The target was a bacterial DUF2892 domain-containing protein: MSSIQQNSTHHDQADRVRRSTAQPVNQEIDRQTDENIRHFSGMGRSAILQRIDALDREWDVERVLEVNASSLAPSGLLLGLTANRKWFLLPGVVLPFLLQHGLQGWCPPLAILRRLGIRTRGEIDQEKYALLSALEQAPLNTHH

The starting design was a 73-residue minibinder: DEEKEEMIEAFERLIEILKEREDNPIVKAMVDEGEDMLERVKNGDDDNDPYFYPYYQLFPFLAFAVIVLEADD

In silico complex, binder last:
Amino acid sequence: MSSIQQNSTHHDQADRVRRSTAQPVNQEIDRQTDENIRHFSGMGRSAILQRIDALDREWDVERVLEVNASSLAPSGLLLGLTANRKWFLLPGVVLPFLLQHGLQGWCPPLAILRRLGIRTRGEIDQEKYALLSALEQAPLNTHH
Amino acid sequence: DEEKEEMIEAFERLIEILKEREDNPIVKAMVDEGEDMLERVKNGDDDNDPYFYPYYQLFPFLAFAVIVLEADD
Repeated sequence: MSSIQQNSTHHDQADRVRRSTAQPVNQEIDRQTDENIRHFSGMGRSAILQRIDALDREWDVERVLEVNASSLAPSGLLLGLTANRKWFLLPGVVLPFLLQHGLQGWCPPLAILRRLGIRTRGEIDQEKYALLSALEQAPLNTHH
Repeated sequence: DEEKEEMIEAFERLIEILKEREDNPIVKAMVDEGEDMLERVKNGDDDNDPYFYPYYQLFPFLAFAVIVLEADD
């Protein structure tokens, strides 16, 4: 996958997730993003670079959902076959939630993750690109 | 109708049970989301997005809440 296509698809995904997220939750995420940008931009080059590295490692909400579903559904299926049939509830719930997310852009785990502050890749990248812009302009405007 | 009212009452009971466990940040987020969903159901759908009807969100949310409560026990 090209980096250009990844950037285009994360924007489309961010619209669906943000659209399905309660506005106060989106506003708090955006407020914190703006505060982080101001905070790290004022701390100097080394801090900005460390923050960008941390942002690259931050899991977006889609990745959290996909990894959890991919881990829990097969694990629940295996345990249901080998230990106790009630474990079949795990894939029986996780997979329909994943389908609902694919169709509607919302599922109950997604809503919960958003309220816990888990950001979309687009939201994370917004902070990253603002900090990269601050680095590129620092030699000309400020050296503090 | 009466089925809608019974569902609202059951959901309110579930939220009250969840509130006893709000120490857990996941449960607190569930309570907050559940209360928002109930408000939309009680007031009717007041936004123009038919894809997010409260009924179609209430059933999956109820199932998820029961699973979280069973795992906590």

The site was mostly helical. The binder's second helix lay against the target's A111, I112, R115 and L116, while its third helix reached the target's V93, F97, Q100, W106, P108 and P109. Every structure and outcome here was computed, and none came from an assay.

## Variant 1

I26→L/D32→A changed the binder's second helix, where I26 grazed the target's I112 and L116, and D32 rested against its R115. The variant's predicted grip loosened, and no reliable pose emerged. Removing a negative charge beside arginine may have hurt, though the leucine could also have contributed.

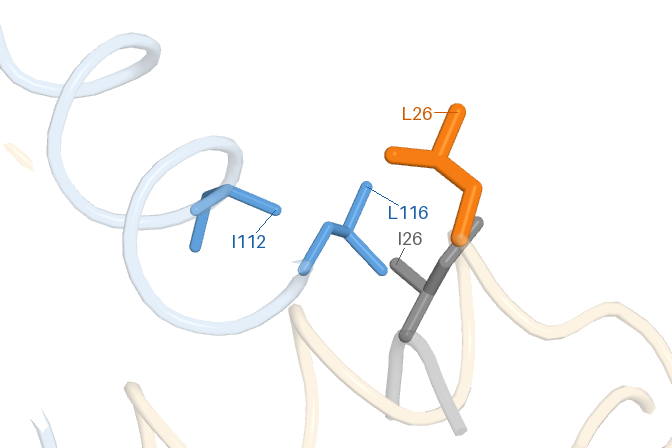
I26→L beside target I112 and L116, with the old side chain gray, the new one orange and target residues blue. These views use one predicted model apiece and draw its polar contacts as dashes; the description keeps to bonds found in a majority of the models.

## Variant 2

Next came E33→D/F64→Y. Binder E33 touched target A111 and formed a salt bridge with R115, while F64 nestled against target F97, P108, P109 and I112. With both changes, the binder was predicted to hold on more loosely than the starting design. Its placement was uncertain. Aspartate has less reach, and tyrosine brings a hydroxyl to a greasy patch; either could have been costly.

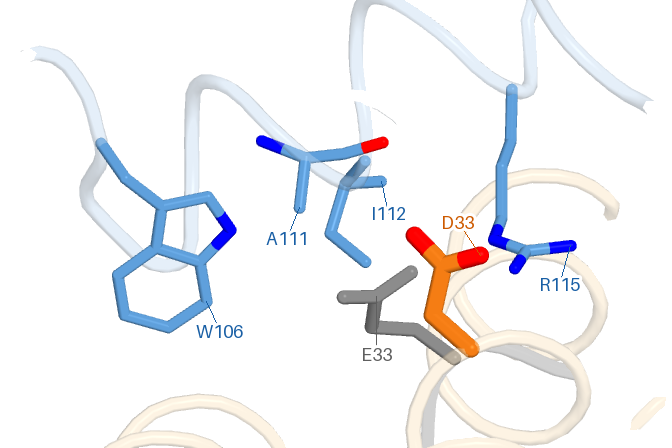
E33→D near target A111, I112 and R115.

## Variant 3

P25→V/E33→Y replaced a binder proline that brushed target L116, along with the glutamate paired with R115. Modelled engagement of the target waned, without a dependable pose. Tyrosine cannot form a salt bridge, although losing the rigid proline may also have mattered.

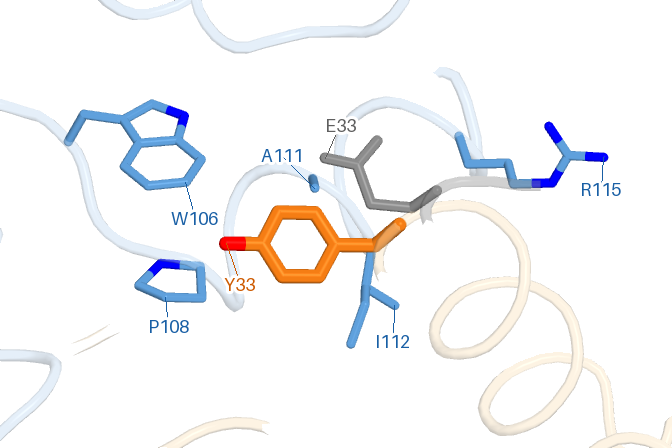
E33→Y near target A111, I112 and R115.

## Variant 4

E33→N/F52→L altered the same glutamate and a binder loop phenylalanine that lightly touched target Q104. The bottom line was poorer predicted binding, with no settled arrangement. Asparagine is shorter than glutamate and uncharged, which suggested trouble at R115, but its effect could not be separated from the leucine's.

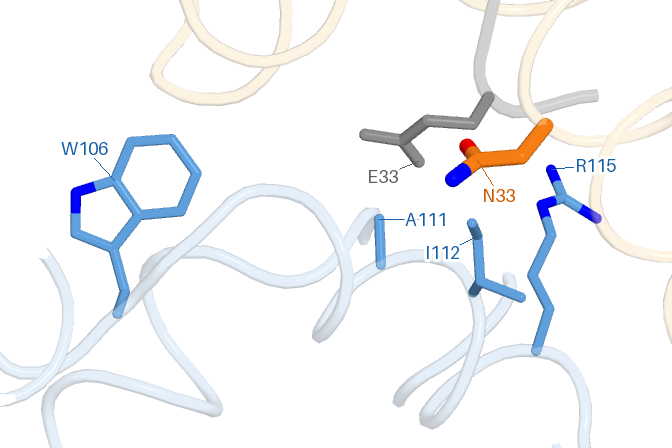
E33→N near target A111, I112 and R115.

## Variant 5

A29→Q changed a small binder residue tucked against target I112 and L116. The computed grip loosened, and the binder could not be placed reliably. A long, polar side chain probably fitted badly where a methyl group had met hydrophobic neighbors.

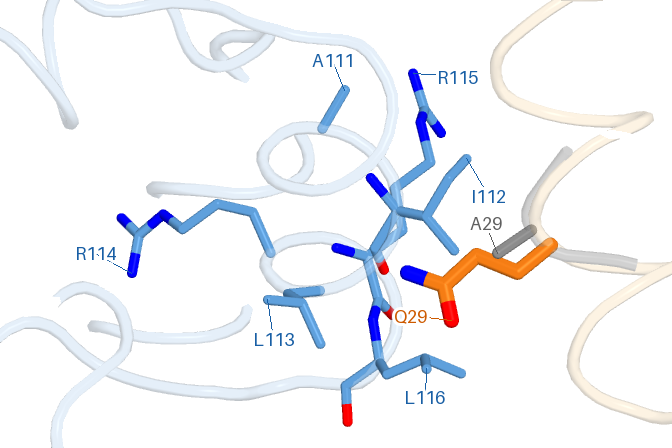
A29→Q near target I112, R115 and L116.

## Variant 6

In F52→T/Q57→F, the outgoing binder residues were the phenylalanine skimming target Q104 and a third-helix glutamine lying against target W106. Once these were replaced, the binder was expected to hold less tightly than the best design so far. No trustworthy pose resulted. Both the lost loop ring and the added bulk beside W106 were plausible causes.

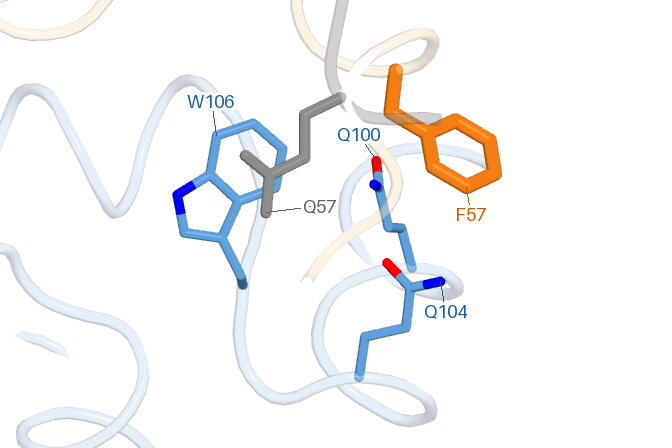
Q57→F near target Q100, Q104 and W106.

## Variant 7

I26→Y/F64→L revisited the binder isoleucine near target I112 and L116, and the phenylalanine against target F97, P108, P109 and I112. Predicted engagement persisted essentially unchanged, so the starting design stayed.

The pose shifted, however. Binder Y26 leaned on target L116, and L64 now met target L90 and V93. Binder Q57 traded its contact with W106 for a hydrogen bond to Q100, while P60 left target P108. Gains and losses apparently balanced.

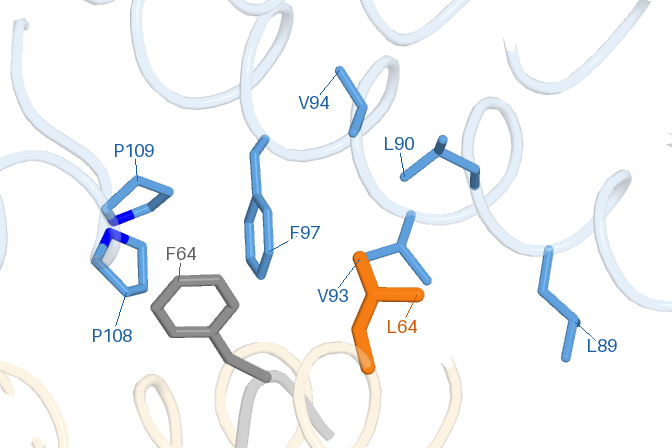
F64→L near target L90, V93, F97, P108 and P109.

## Variant 8

Q57→N shortened the binder glutamine beside target W106 by one carbon. The result was greatly improved predicted binding, and this became the best design so far.

N57 still lay against W106 and now also hydrogen-bonded to target Q100. The shorter side chain probably positioned its amide to serve both neighbors. The gain came even though binder D36 lost its salt bridge with target R115.

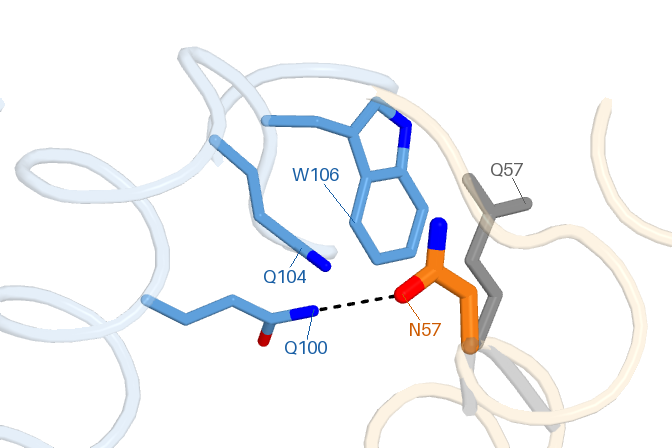
Q57→N near target Q100, Q104 and W106.

## Variant 9

D49→I changed a binder loop residue with no lasting target contact. The modelled grip loosened relative to the Q57→N design. Isoleucine found no steady partner either, so contacts did not explain the loss. Aspartate may have helped shape the loop or keep it solvated.

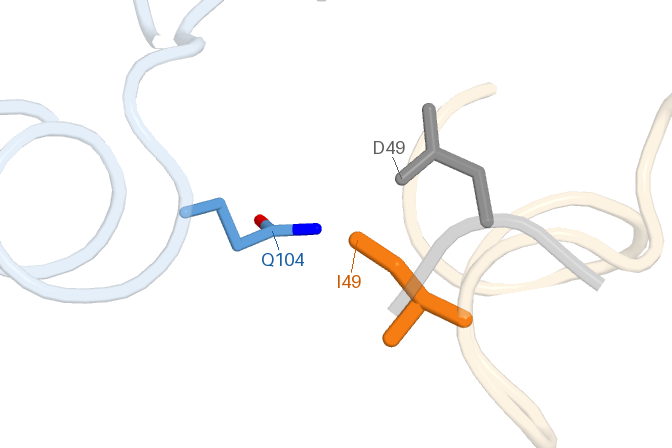
D49→I with target Q104.

## Variant 10

D36→E lengthened a second-helix acid that now only grazed target A22 and R115. With this substitution, the binder was predicted to grip about as tightly as the best design so far, which was retained. E36 settled against A22, a contact that evidently added little.

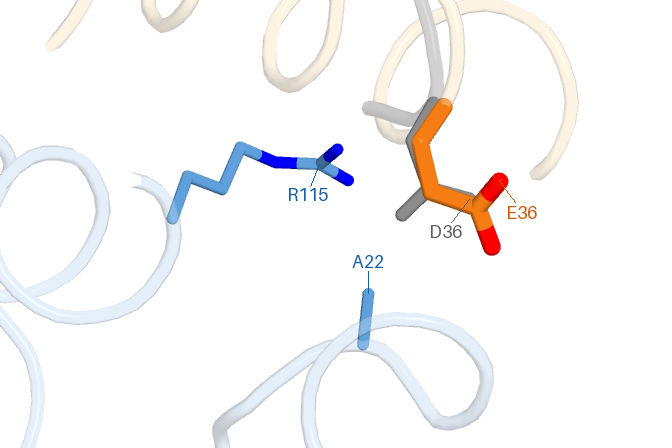
D36→E near target A22 and R115.

## Variant 11

P60→I/F61→T changed neighbors in the binder's third helix. P60 sat against target Q100 and P108, and F61 against W106 and P108. Computed engagement waned sharply.

In a shifted pose, I60 had no steady partner and T61 met target V93. Binder D36 regained its salt bridge, but N57 lost its hydrogen bond to target Q100, and M37 left W106. The two rings had probably helped seat the helix over P108.

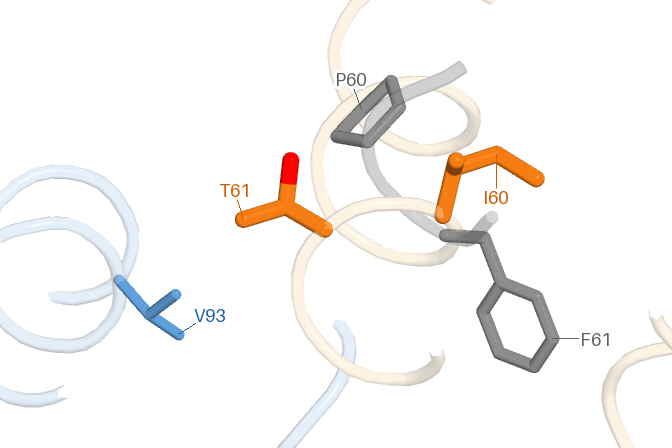
P60→I/F61→T with target V93.

## Variant 12

E33→D/D36→E shortened the binder acid bridging to target R115 and lengthened the one brushing A22 and R115. The upshot was far poorer predicted binding, with no credible pose. Because D36→E alone had been neutral, suspicion fell on E33→D. Charge was preserved, so glutamate's reach seemed to matter.

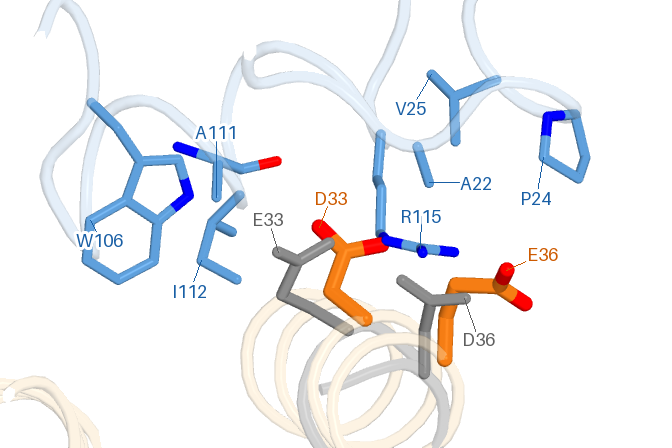
E33→D/D36→E near target A22, A111, I112 and R115.

## Variant 13

F52→Y/L62→M changed the binder's loop phenylalanine, by now resting on target S20 and W106, and a third-helix leucine without steady target contact. The predicted grip tightened, and both substitutions were carried forward.

Y52 kept W106 but not S20, neighboring binder Y53 gained target Q104, and M62 stayed off the interface. Unlike leucine or threonine, tyrosine preserved the aromatic ring and may have helped settle the loop, though neither substitution was tried alone.

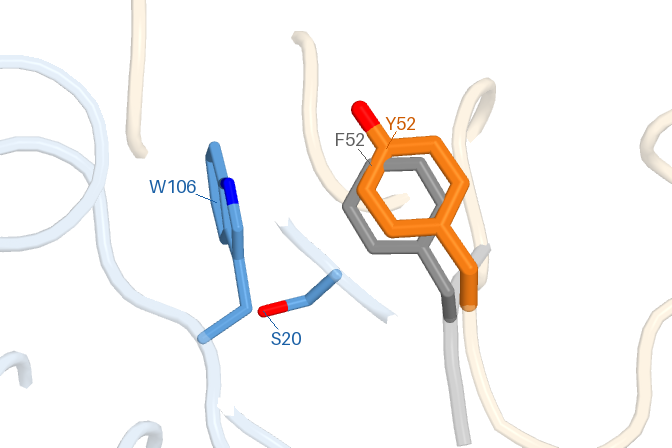
F52→Y near target S20 and W106.

## Variant 14

E9→K/V66→R changed positions in the binder's first and third helices, neither in steady contact with the target. Once both were made, the binder was expected to grip more tightly, and it became the best design so far.

The new residues also stayed off the interface, and binder P60 lost a contact with target F97. Contacts thus did not explain the gain. The binder was strongly acidic, so added positive charge might have eased repulsion within it.

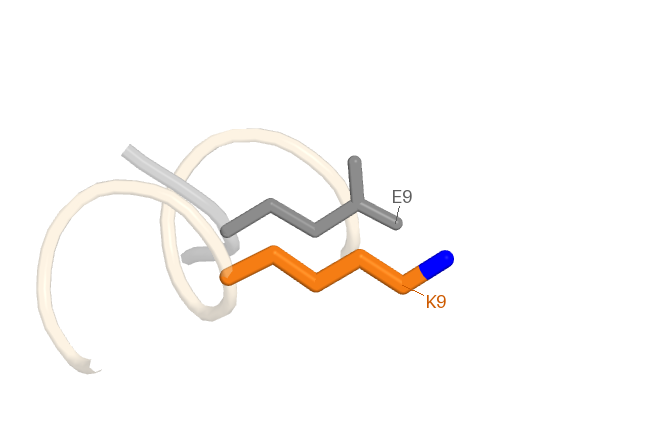
E9→K, with no target residue close enough to be drawn.

## Variant 15

D49→I was tried on this updated design, where the aspartate still had no steady target partner. Modelled engagement waned. I49 just brushed target S20, apparently too little to repay whatever aspartate offered the loop.

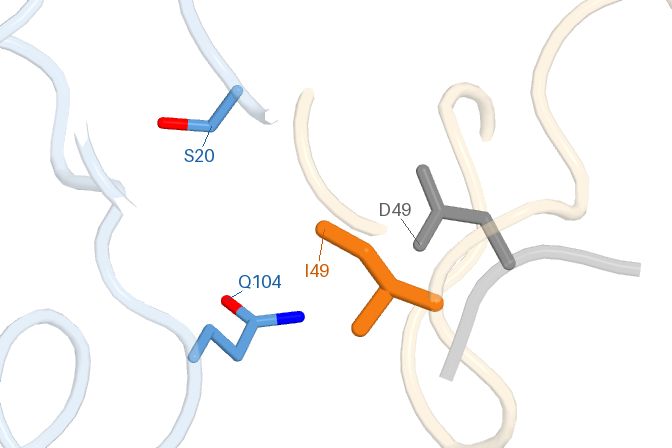
D49→I with target S20 and Q104.

## Variant 16

D49→I/P60→A combined that loop substitution with replacement of the binder proline against target Q100 and P108. The verdict was poorer predicted binding.

I49 had no steady partner, and A60 touched target F97 and P108. Binder Y56 picked up target Q100, while Y52 lost W106. Since D49→I was unfavorable alone, the alanine's share remained unclear.

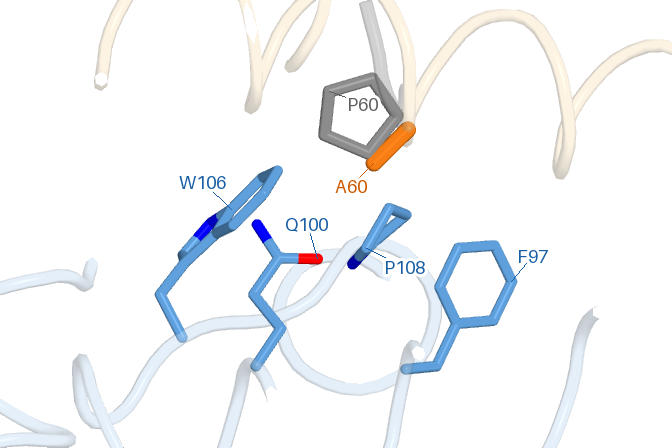
P60→A near target F97, Q100, W106 and P108.

## Variant 17

M30→E/D49→I replaced a second-helix methionine lying against target I112, plus the noncontacting loop aspartate. The computed grip loosened drastically, leaving no reliable pose. The drop exceeded that for D49→I alone, suggesting that a charge was poorly tolerated against hydrophobic I112.

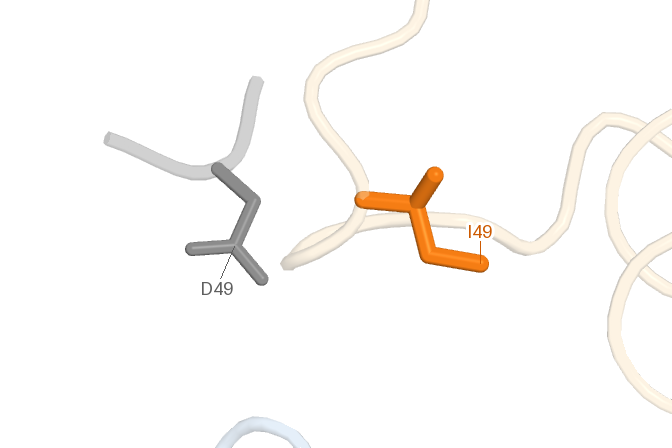
D49→I, with no target residue close enough to be drawn.

## Variant 18

D49→I/Y53→D changed the same aspartate and the binder loop tyrosine resting on target Q104. With this pair, the binder was predicted to hold more loosely than the best design so far.

I49 met target S20 and binder P60 regained F97, but D53 had no steady partner. Losing the ring against Q104 may have hurt, although D49→I could have accounted for the decline by itself.

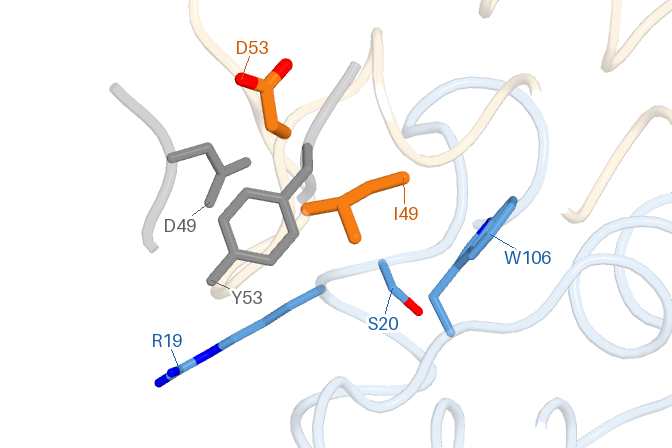
D49→I/Y53→D with target R19, S20 and W106.

## The resulting design

The best design overall was variant 14, carrying E9→K/F52→Y/Q57→N/L62→M/V66→R: DEEKEEMIKAFERLIEILKEREDNPIVKAMVDEGEDMLERVKNGDDDNDPYYYPYYNLFPFMAFARIVLEADD

Its predicted binding was far better than the starting design's, and its interface was modelled with confidence.

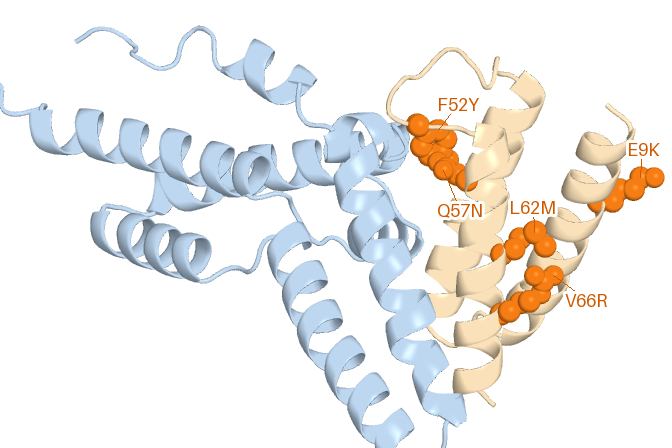
The final complex, with the target pale blue, the binder pale orange and side chains differing from the start as orange spheres.

The predictions favored a short amide at binder position 57, lying against target W106 and hydrogen-bonding to Q100. This was the only gain traced to a single substitution. Around it, they favored keeping binder P60 and F61 over target P108, and aromatic loop residues, Y52 against target W106 and Y53 against Q104. Binder F64 and I67 covered the hydrophobic surface of target V93, F97, P108 and P109, although leucine at 64 was tolerated alongside I26→Y in a shifted pose.

On the binder's second helix, the predictions favored a small residue at 29, a hydrophobic one at 30 against target I112, and glutamate at 33 to reach target R115. Position 36 accepted either acid. Binder D32, M37, R40 and Y51 completed the interface, but none was varied alone.

The changes to avoid, by these predictions, were a long polar residue at 29, a charge at 30, replacing E33, and replacing P60 and F61 together, though most of that evidence came from paired substitutions. Isoleucine at 49 was consistently disfavored even though the aspartate it replaced had no steady target contact, so positions outside the interface deserved care too.